# Reading the interface of a two-helix minibinder

The target was a bacterial VOC domain-containing protein, or possibly one domain of it. The binding site ran along an exposed strand where acidic and hydrophobic side chains lie close together, with a helix and loops beside it. All structures and effects on binding described here were computed, so they are plausible estimates rather than measurements.

Target sequence: MKQSIIHIALVVRDYDEAIDFYVNKLHFELIEDTYQPDQDKRWVVVSPPGSNGVALLLARASNEEQQQVVGNQTAGRVFLFLSTDDFWRDYERMVKDGIHFVREPKEQDYGTVAVFEDLYGNLWDLLQLHPDHPMAGR

Starting binder, 82 residues: NKEENEEILEELREIRQRVNKIASEIRKSIYKMIEEVKESGLSGKEKKKAIAALAYMNSAMFAVYRAKKAIIRAMEEAVRRQ

Co-folded model of the target and the binder:
Amino acid sequence: MKQSIIHIALVVRDYDEAIDFYVNKLHFELIEDTYQPDQDKRWVVVSPPGSNGVALLLARASNEEQQQVVGNQTAGRVFLFLSTDDFWRDYERMVKDGIHFVREPKEQDYGTVAVFEDLYGNLWDLLQLHPDHPMAGR
Amino acid sequence: NKEENEEILEELREIRQRVNKIASEIRKSIYKMIEEVKESGLSGKEKKKAIAALAYMNSAMFAVYRAKKAIIRAMEEAVRRQ
């Protein structure tokens, strides 16, 4: 038996503002943007550059409960962990592009890590793992 | 020749960025037209037909964009293997 996670949903306030941040600021790729007329919704998928793995599904908040989740996917904990093949290249580019890092880079026993916010305040690790780490190369 | 390969890769990156920008502008225009149809005085049947055509156009444009991206990535991979 083989299974995988293909999408993680991110609740967004607006499709286009989220696409602009993830694609133009983080250099993610827009994989799909399909209009679904029956529900008046869009199927929007963005993926980190060079990835064949898990992608983000951008899900527009359509009620008050969902609106309250915008920016708060994980109750103030880190939401997702963005692995990079060159930490300082990507960190420096992201700072130049105006990405807000809430924690400066630190060397840890598992790798180099910093924490940034997306446009809504959801927290992400930017992370380069040491080659010996079980998850290295993912 | 590494220096020539790096120049080719940078050109391919720039082409990919231009394709992304054009595709984004076209996509935004199609969604604007969908909103205009929804706000129009057309009948419900006419709106459904127009929106379906615009949704199809968006899907077709996105397929072309993905094909161009795939070609550019294949060229980058071929260059890197040298």

In the starting model, helix 1 of the binder laid Tyr31 against target Asp33, Tyr35 and Arg42, while binder Arg27 and Lys38 formed salt bridges with target Asp33 and Asp40, respectively. From helix 2, Phe62 rested on target Leu30, Ile31 and Glu32, and Arg73 paired with target Glu29. Every edit below was made in the binder, and each design was built on the best design so far and compared with it.

## The middle of the target strand

Introducing Asn58His into the starting binder left its predicted grip on the target about the same. Asn58, on helix 2, had made a hydrogen bond to the backbone of target Asp33. Histidine, which can also donate such a bond, kept it and added packing against that residue. Meanwhile binder Arg27 gave up its packing on target Leu30 and Asp33 and reached Asp16, Ile19 and Asp20. These changes brought no net benefit, and the edit was set aside.

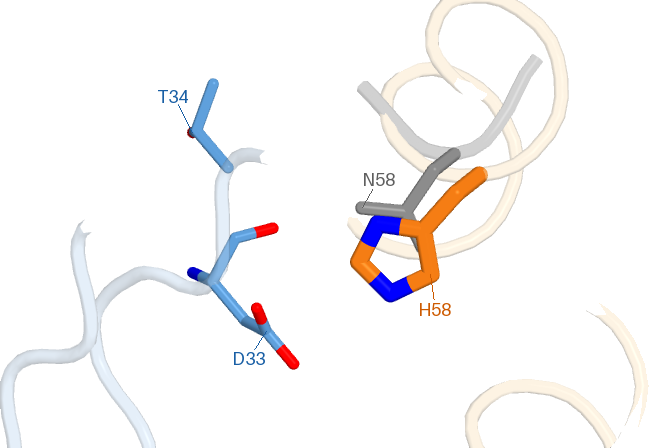
Asn58His beside target Asp33 and Thr34, with the old side chain in gray, the new one in orange and target residues in blue. Here and below, any dashes link polar atoms that lie close in one sampled model; the description keeps to bonds found in a majority of the models.

The next design combined Asn58Glu with Phe62Met, and the computed verdict was that the pair mattered little. Glutamate cannot donate a hydrogen bond as asparagine does, whereas methionine retains much of phenylalanine's hydrophobic bulk. The model could not place this binder reliably, so whether the old contacts survived was unclear. The starting design was retained.

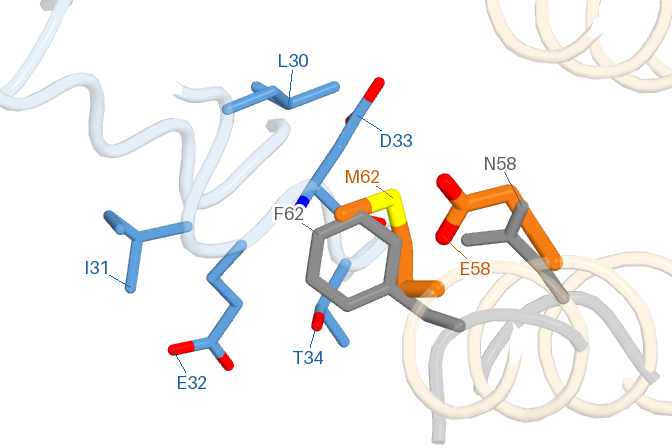
Phe62Met and Asn58Glu with the target strand from Leu30 to Thr34.

## The early turns of helix 1 and other interface positions

For the binder carrying Arg13Phe, association with the target was predicted to be more favorable than for the starting design. Arg13 had made no lasting contact, but the phenylalanine packed on target His27 and Arg93. Binder Glu10 also gained a salt bridge to Arg93, and binder Gln17 packed on and hydrogen-bonded to His27. An aromatic ring can lie against the flat groups of histidine and arginine, which probably suited this patch better than another positive charge. This became the best design so far.

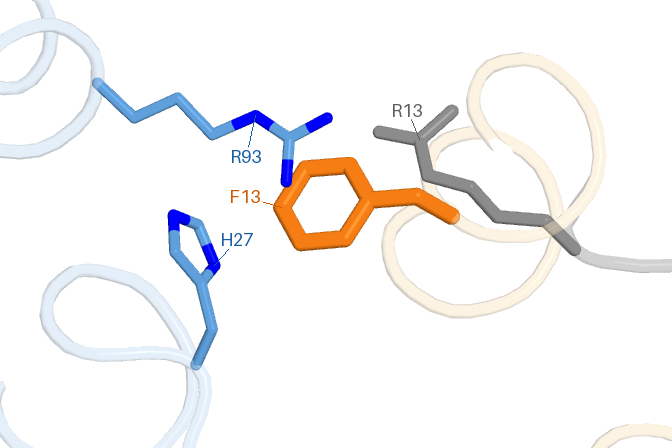
Arg13Phe next to target His27 and Arg93.

Consider next Arg16Tyr, one turn along the helix, which worsened predicted binding. Arg16 had only grazed target Glu29 and Pro49, and the tyrosine variant had no dependable pose. A rigid ring may have fitted this margin less easily than a flexible chain. The edit was dropped.

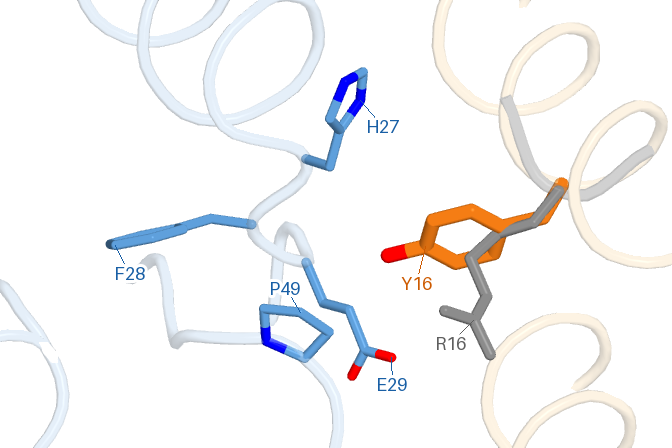
Arg16Tyr, laid onto the earlier design's pose, near target His27, Phe28, Glu29 and Pro49.

With Glu10Tyr, Phe62Ser and Lys69Arg together, the modelled affinity was far lower than that of the best design so far. Binder Glu10 had paired with target Arg93, Phe62 had covered the strand, and Lys69 had packed on target Glu29. The new binder could not be positioned with confidence. Losing both an acid and a large hydrophobic group was a plausible cause, but the blame could not be apportioned, and all three edits were discarded.

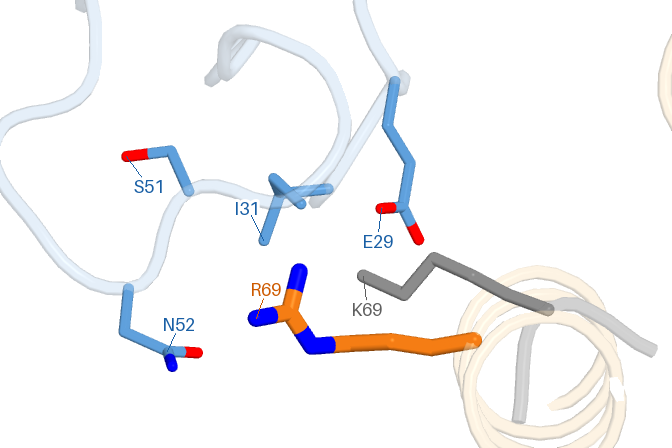
Lys69Arg among target Glu29, Ile31, Ser51 and Asn52.

Grafting Glu10Trp, Lys28Arg and Phe62Ala onto the best design so far greatly loosened its predicted grip. Arginine preserved the charge with which binder Lys28 had engaged target Asp20. Tryptophan, however, could not replace the salt bridge to target Arg93, and alanine was much too small to cover what Phe62 had. With no trustworthy pose, these remained inferences, and the design was abandoned.

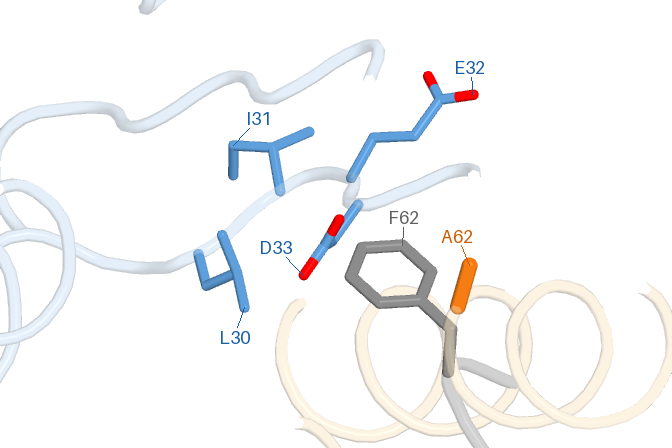
Phe62Ala over target Leu30, Ile31, Glu32 and Asp33.

The pairing of Arg16His and Lys28Leu was computed to be detrimental. It again put a ring at binder position 16, and it removed the charge that had paired with target Asp20. Either could have contributed, since the pose was uncertain and the edits came together. Neither was kept.

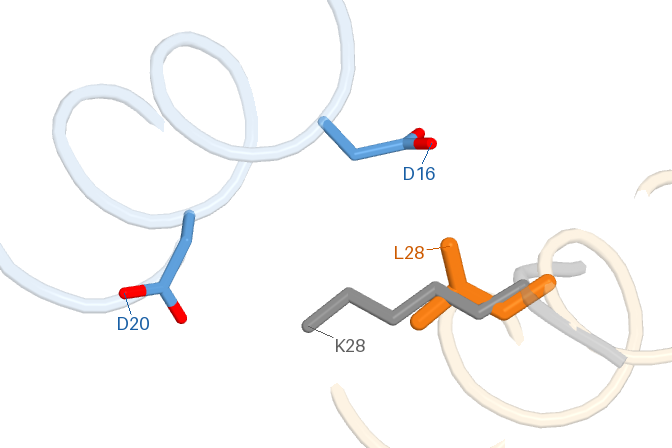
Lys28Leu facing target Asp16 and Asp20.

## Binder position 31 and the rim of the site

For the design with Tyr31Lys and Lys69Arg, predicted association was strongly disfavored relative to the best design so far. Binder Tyr31 had hydrogen-bonded to target Asp33 while packing on Asp33, Tyr35 and Arg42. Lysine offered no broad ring and could have brought a positive charge near Arg42. No reliable pose emerged, and the part played by the edit beside target Glu29 was unknown. Both edits were rejected.

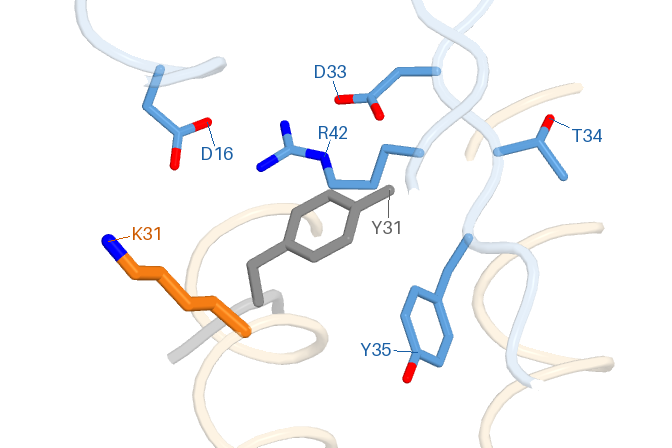
Tyr31Lys with target Asp16, Asp33, Thr34, Tyr35 and Arg42.

Take Tyr31Arg on its own, which made predicted binding much worse. Although the pose was again unresolved, this design isolated the position. Arginine might have seemed a natural partner for target Asp33, but the result suggested that charge could not substitute for tyrosine's combination of ring and hydroxyl. Tyr31 stayed.

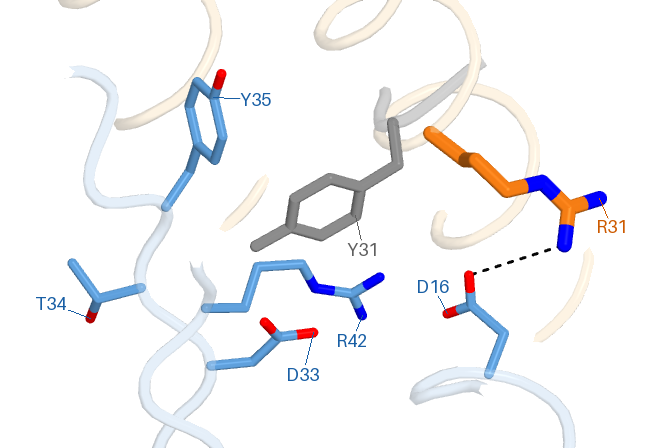
Tyr31Arg with target Asp16, Asp33, Thr34, Tyr35 and Arg42.

The expected affinity of the Arg16Asn variant was about the same as that of the best design so far. Asparagine turned a glancing contact into a hydrogen bond with target Glu29, while binder Lys38 lost one to target Tyr35. Position 16 evidently did not require a positive charge, and it seemed to accept a small polar group more readily than a ring. The edit was not carried forward.

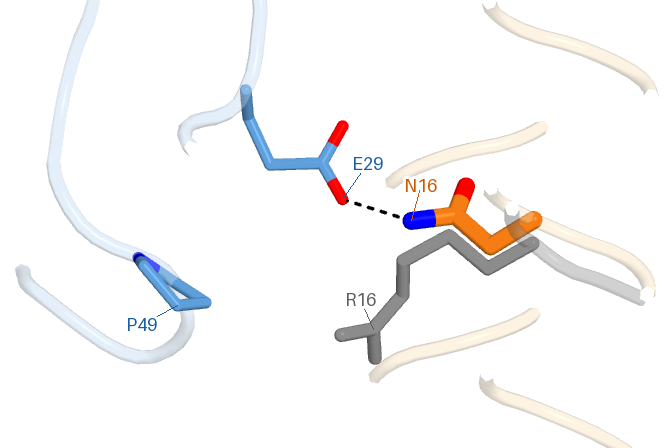
Arg16Asn near target Glu29 and Pro49.

Adding Ala55Glu to helix 2 left the modelled grip essentially unchanged. Alanine had packed on target Tyr35, and glutamate extended this to Thr34 and hydrogen-bonded to the Tyr35 backbone. Binder Tyr31 gained backbone hydrogen bonds too, but binder Lys38 lost its bond to Tyr35 and binder Ile51 left target Pro37. Gains and losses may have cancelled, and alanine was retained.

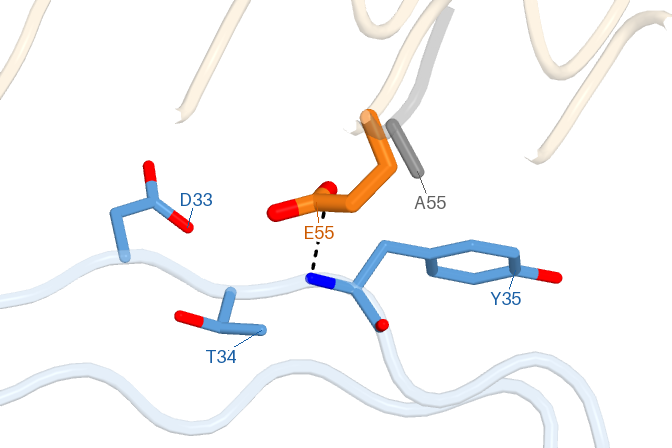
Ala55Glu beside target Asp33, Thr34 and Tyr35.

The computed effect of Lys21Asn was inconsequential. Both side chains merely brushed target Asn24 from helix 1, as might be expected at a permissive edge position. New packing between binder Tyr65 and target Leu30 brought no evident advantage, and the edit was left out.

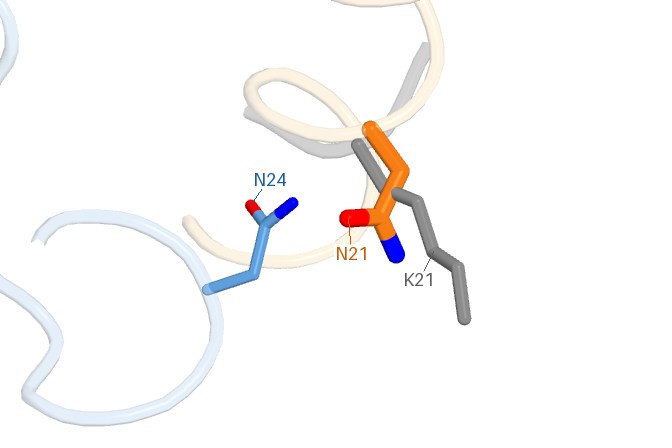
Lys21Asn near target Asn24.

## Where the binder faces the target helix and strand

For the binder carrying Ser24Thr and Asn58His, association was predicted to be strongly favored over the best design so far. Binder Ser24 had lain at the fringe of target Asp20 and Asn24, whereas threonine hydrogen-bonded to Asn24. His58 preserved the bond to the backbone of target Asp33. The pose also shifted: binder Phe13 moved from target His27 and Arg93 to Lys96, binder Arg16 engaged His27, and binder Glu10 lost its salt bridge.

Threonine's extra methyl group may have held its hydroxyl in a useful orientation. However, it was never tested alone, and although Asn58His had been neutral earlier, the two could have cooperated here. Both were carried forward.

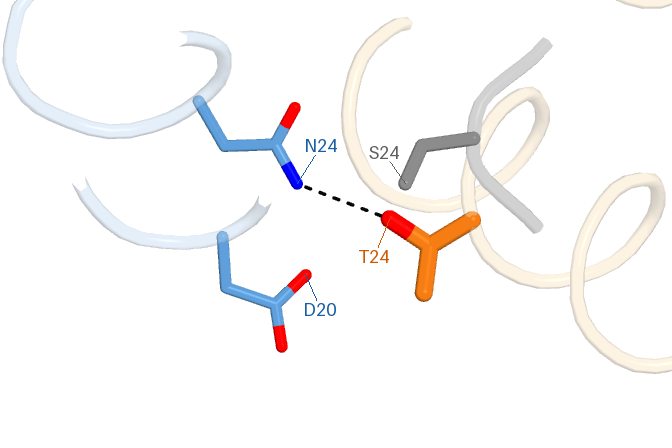
Ser24Thr facing target Asp20 and Asn24.

Consider Arg27His, Tyr31Trp and Lys38Gly, which together sharply worsened predicted binding. Binder Arg27 had bridged target Asp16 and Asp20 and packed on Ile19, and binder Lys38 had paired with target Asp40. Shorter, largely uncharged histidine and helix-weakening glycine were unlikely to fill those roles. Tryptophan kept a ring at position 31 but lacked the hydroxyl of tyrosine, which had now been hydrogen-bonded to target Asp33 and Arg42. The pose was undetermined, no single edit could be blamed, and none was kept.

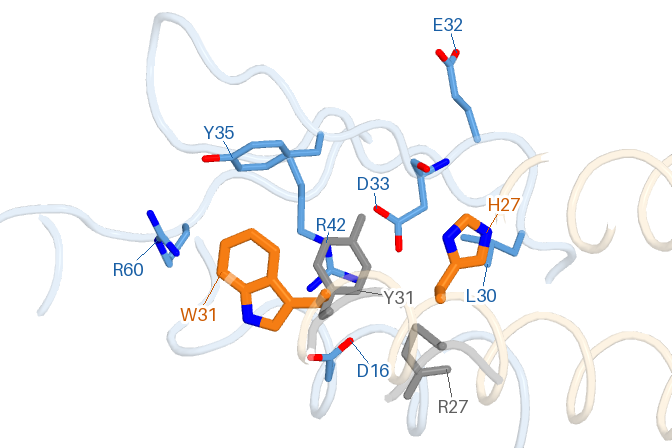
Arg27His and Tyr31Trp with target Asp16, Leu30, Glu32, Asp33, Tyr35, Arg42 and Arg60.

With Tyr31Arg, Lys48Leu and Lys68Asn, the affinity appeared in the model to be far below that of the best design so far. In a shifted pose, binder Arg31 still packed on target Tyr35 and Arg42, but it lost tyrosine's hydrogen bonds and sat close to the like charge of Arg42. Binder Leu48 gave up the salt bridge to target Asp38, and binder Asn68 lost lysine's contacts with target Val23 and His27. The result agreed with that for Tyr31Arg alone, though the other losses may have added to it. The design was discarded.

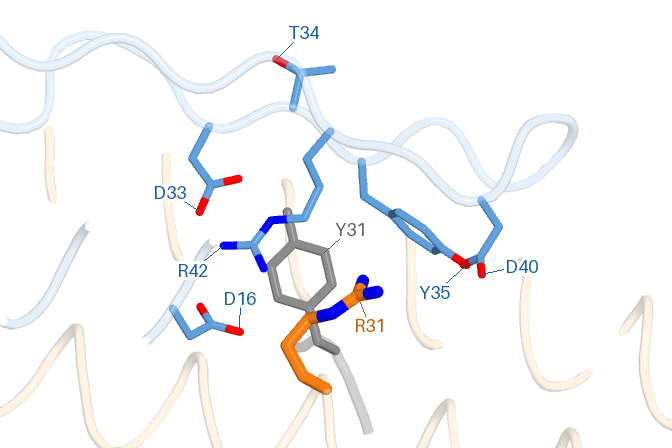
Tyr31Arg among target Asp16, Asp33, Thr34, Tyr35, Asp40 and Arg42.

## Helix 2 and the near end of the strand

Grafting Gln17Ser, Lys69Ile and Arg73Asn onto the best design so far tightened its predicted grip. Binder Ile69 kept lysine's packing on target Glu29 without the salt bridge. Binder Gln17 and Arg73 had lacked steady contacts in the preceding pose, and their replacements lightly touched target His27 and Glu29, respectively. The binder shifted again, returning Phe13 to target His27 and Arg93 and restoring the Glu10 salt bridge, while its Arg16 left His27. Shorter side chains may have allowed better seating, but the credit belonged to the group. All three were kept.

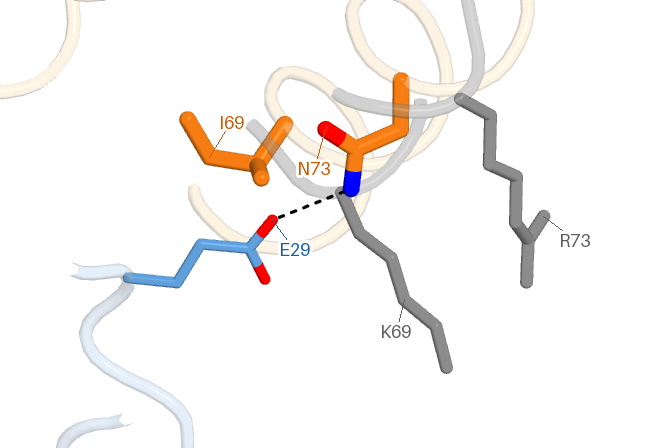
Lys69Ile and Arg73Asn near target Glu29, with the old binder laid onto the new pose.

Phe62Lys was computed to be severely detrimental. Lysine formed a salt bridge with target Glu32 and a hydrogen bond with Thr34, but gave up the ring's packing on Leu30, Ile31 and Glu32. Binder Arg66 also lost its salt bridge to target Glu29. Exposed polar contacts compete with water and probably could not repay the lost hydrophobic cover. That reading also fitted the earlier designs, in which methionine was tolerated and serine and alanine accompanied large losses. Phe62 stayed.

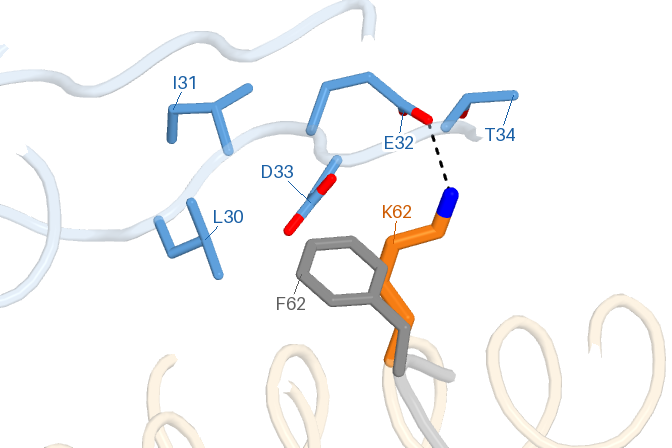
Phe62Lys over the target strand from Leu30 to Thr34.

For the binder carrying Ala23His and Met57Glu, predicted association was favored over the best design so far. Neither original residue had made a steady contact. Binder His23, on helix 1, just reached target Leu30, while Glu57 on helix 2 still had no stable partner. Binder Arg27 gained a salt bridge to target Asp20, but these modest changes did not clearly explain the improvement. Both edits were kept.

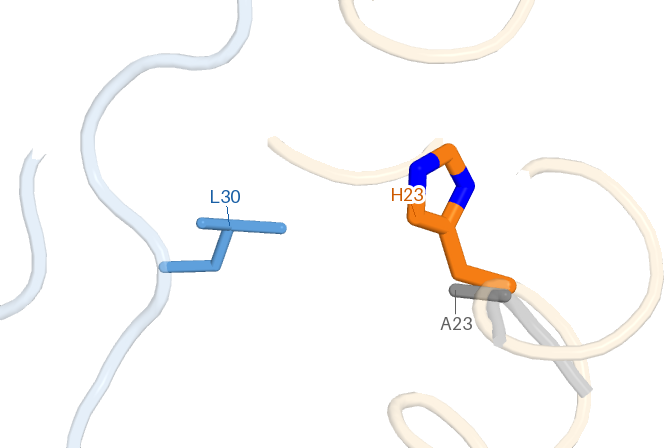
Ala23His near target Leu30.

## The whole interface

That design was the best overall, with a confidently modelled interface and far better predicted binding than the start. It carried Arg13Phe, Gln17Ser, Ala23His, Ser24Thr, Met57Glu, Asn58His, Lys69Ile and Arg73Asn.

Final binder: NKEENEEILEELFEIRSRVNKIHTEIRKSIYKMIEEVKESGLSGKEKKKAIAALAYEHSAMFAVYRAKIAIINAMEEAVRRQ

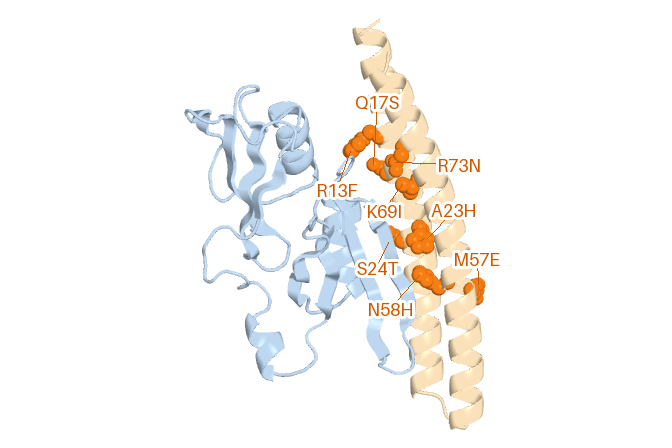
The final complex, with the target in pale blue, the binder in pale orange and side chains that differ from the start as orange spheres.

The predictions favored aromatic side chains at three binder positions, each supported by a single edit: Phe13 against target His27 and Arg93, Tyr31 against Asp33, Tyr35 and Arg42, and Phe62 across Leu30 to Asp33. Around them, the favored design placed hydrogen-bonding groups at binder positions 24 and 58, for target Asn24 and the Asp33 backbone. Binder Arg27, Lys28 and Lys38 met the target's acidic Asp16, Asp20 and Asp40, while binder Arg66, Ile69 and Asn73 surrounded target Glu29. The evidence for these polar and peripheral choices was less direct, resting on modelled contacts and combined edits.

The predictions disfavored a positive charge at binder position 31 or 62 and a ring at position 16, and, less conclusively, a small residue at 62 or the removal of charges already paired with the target. Acidic as the site was, they favored keeping its broad packing contacts over trading them for new salt bridges.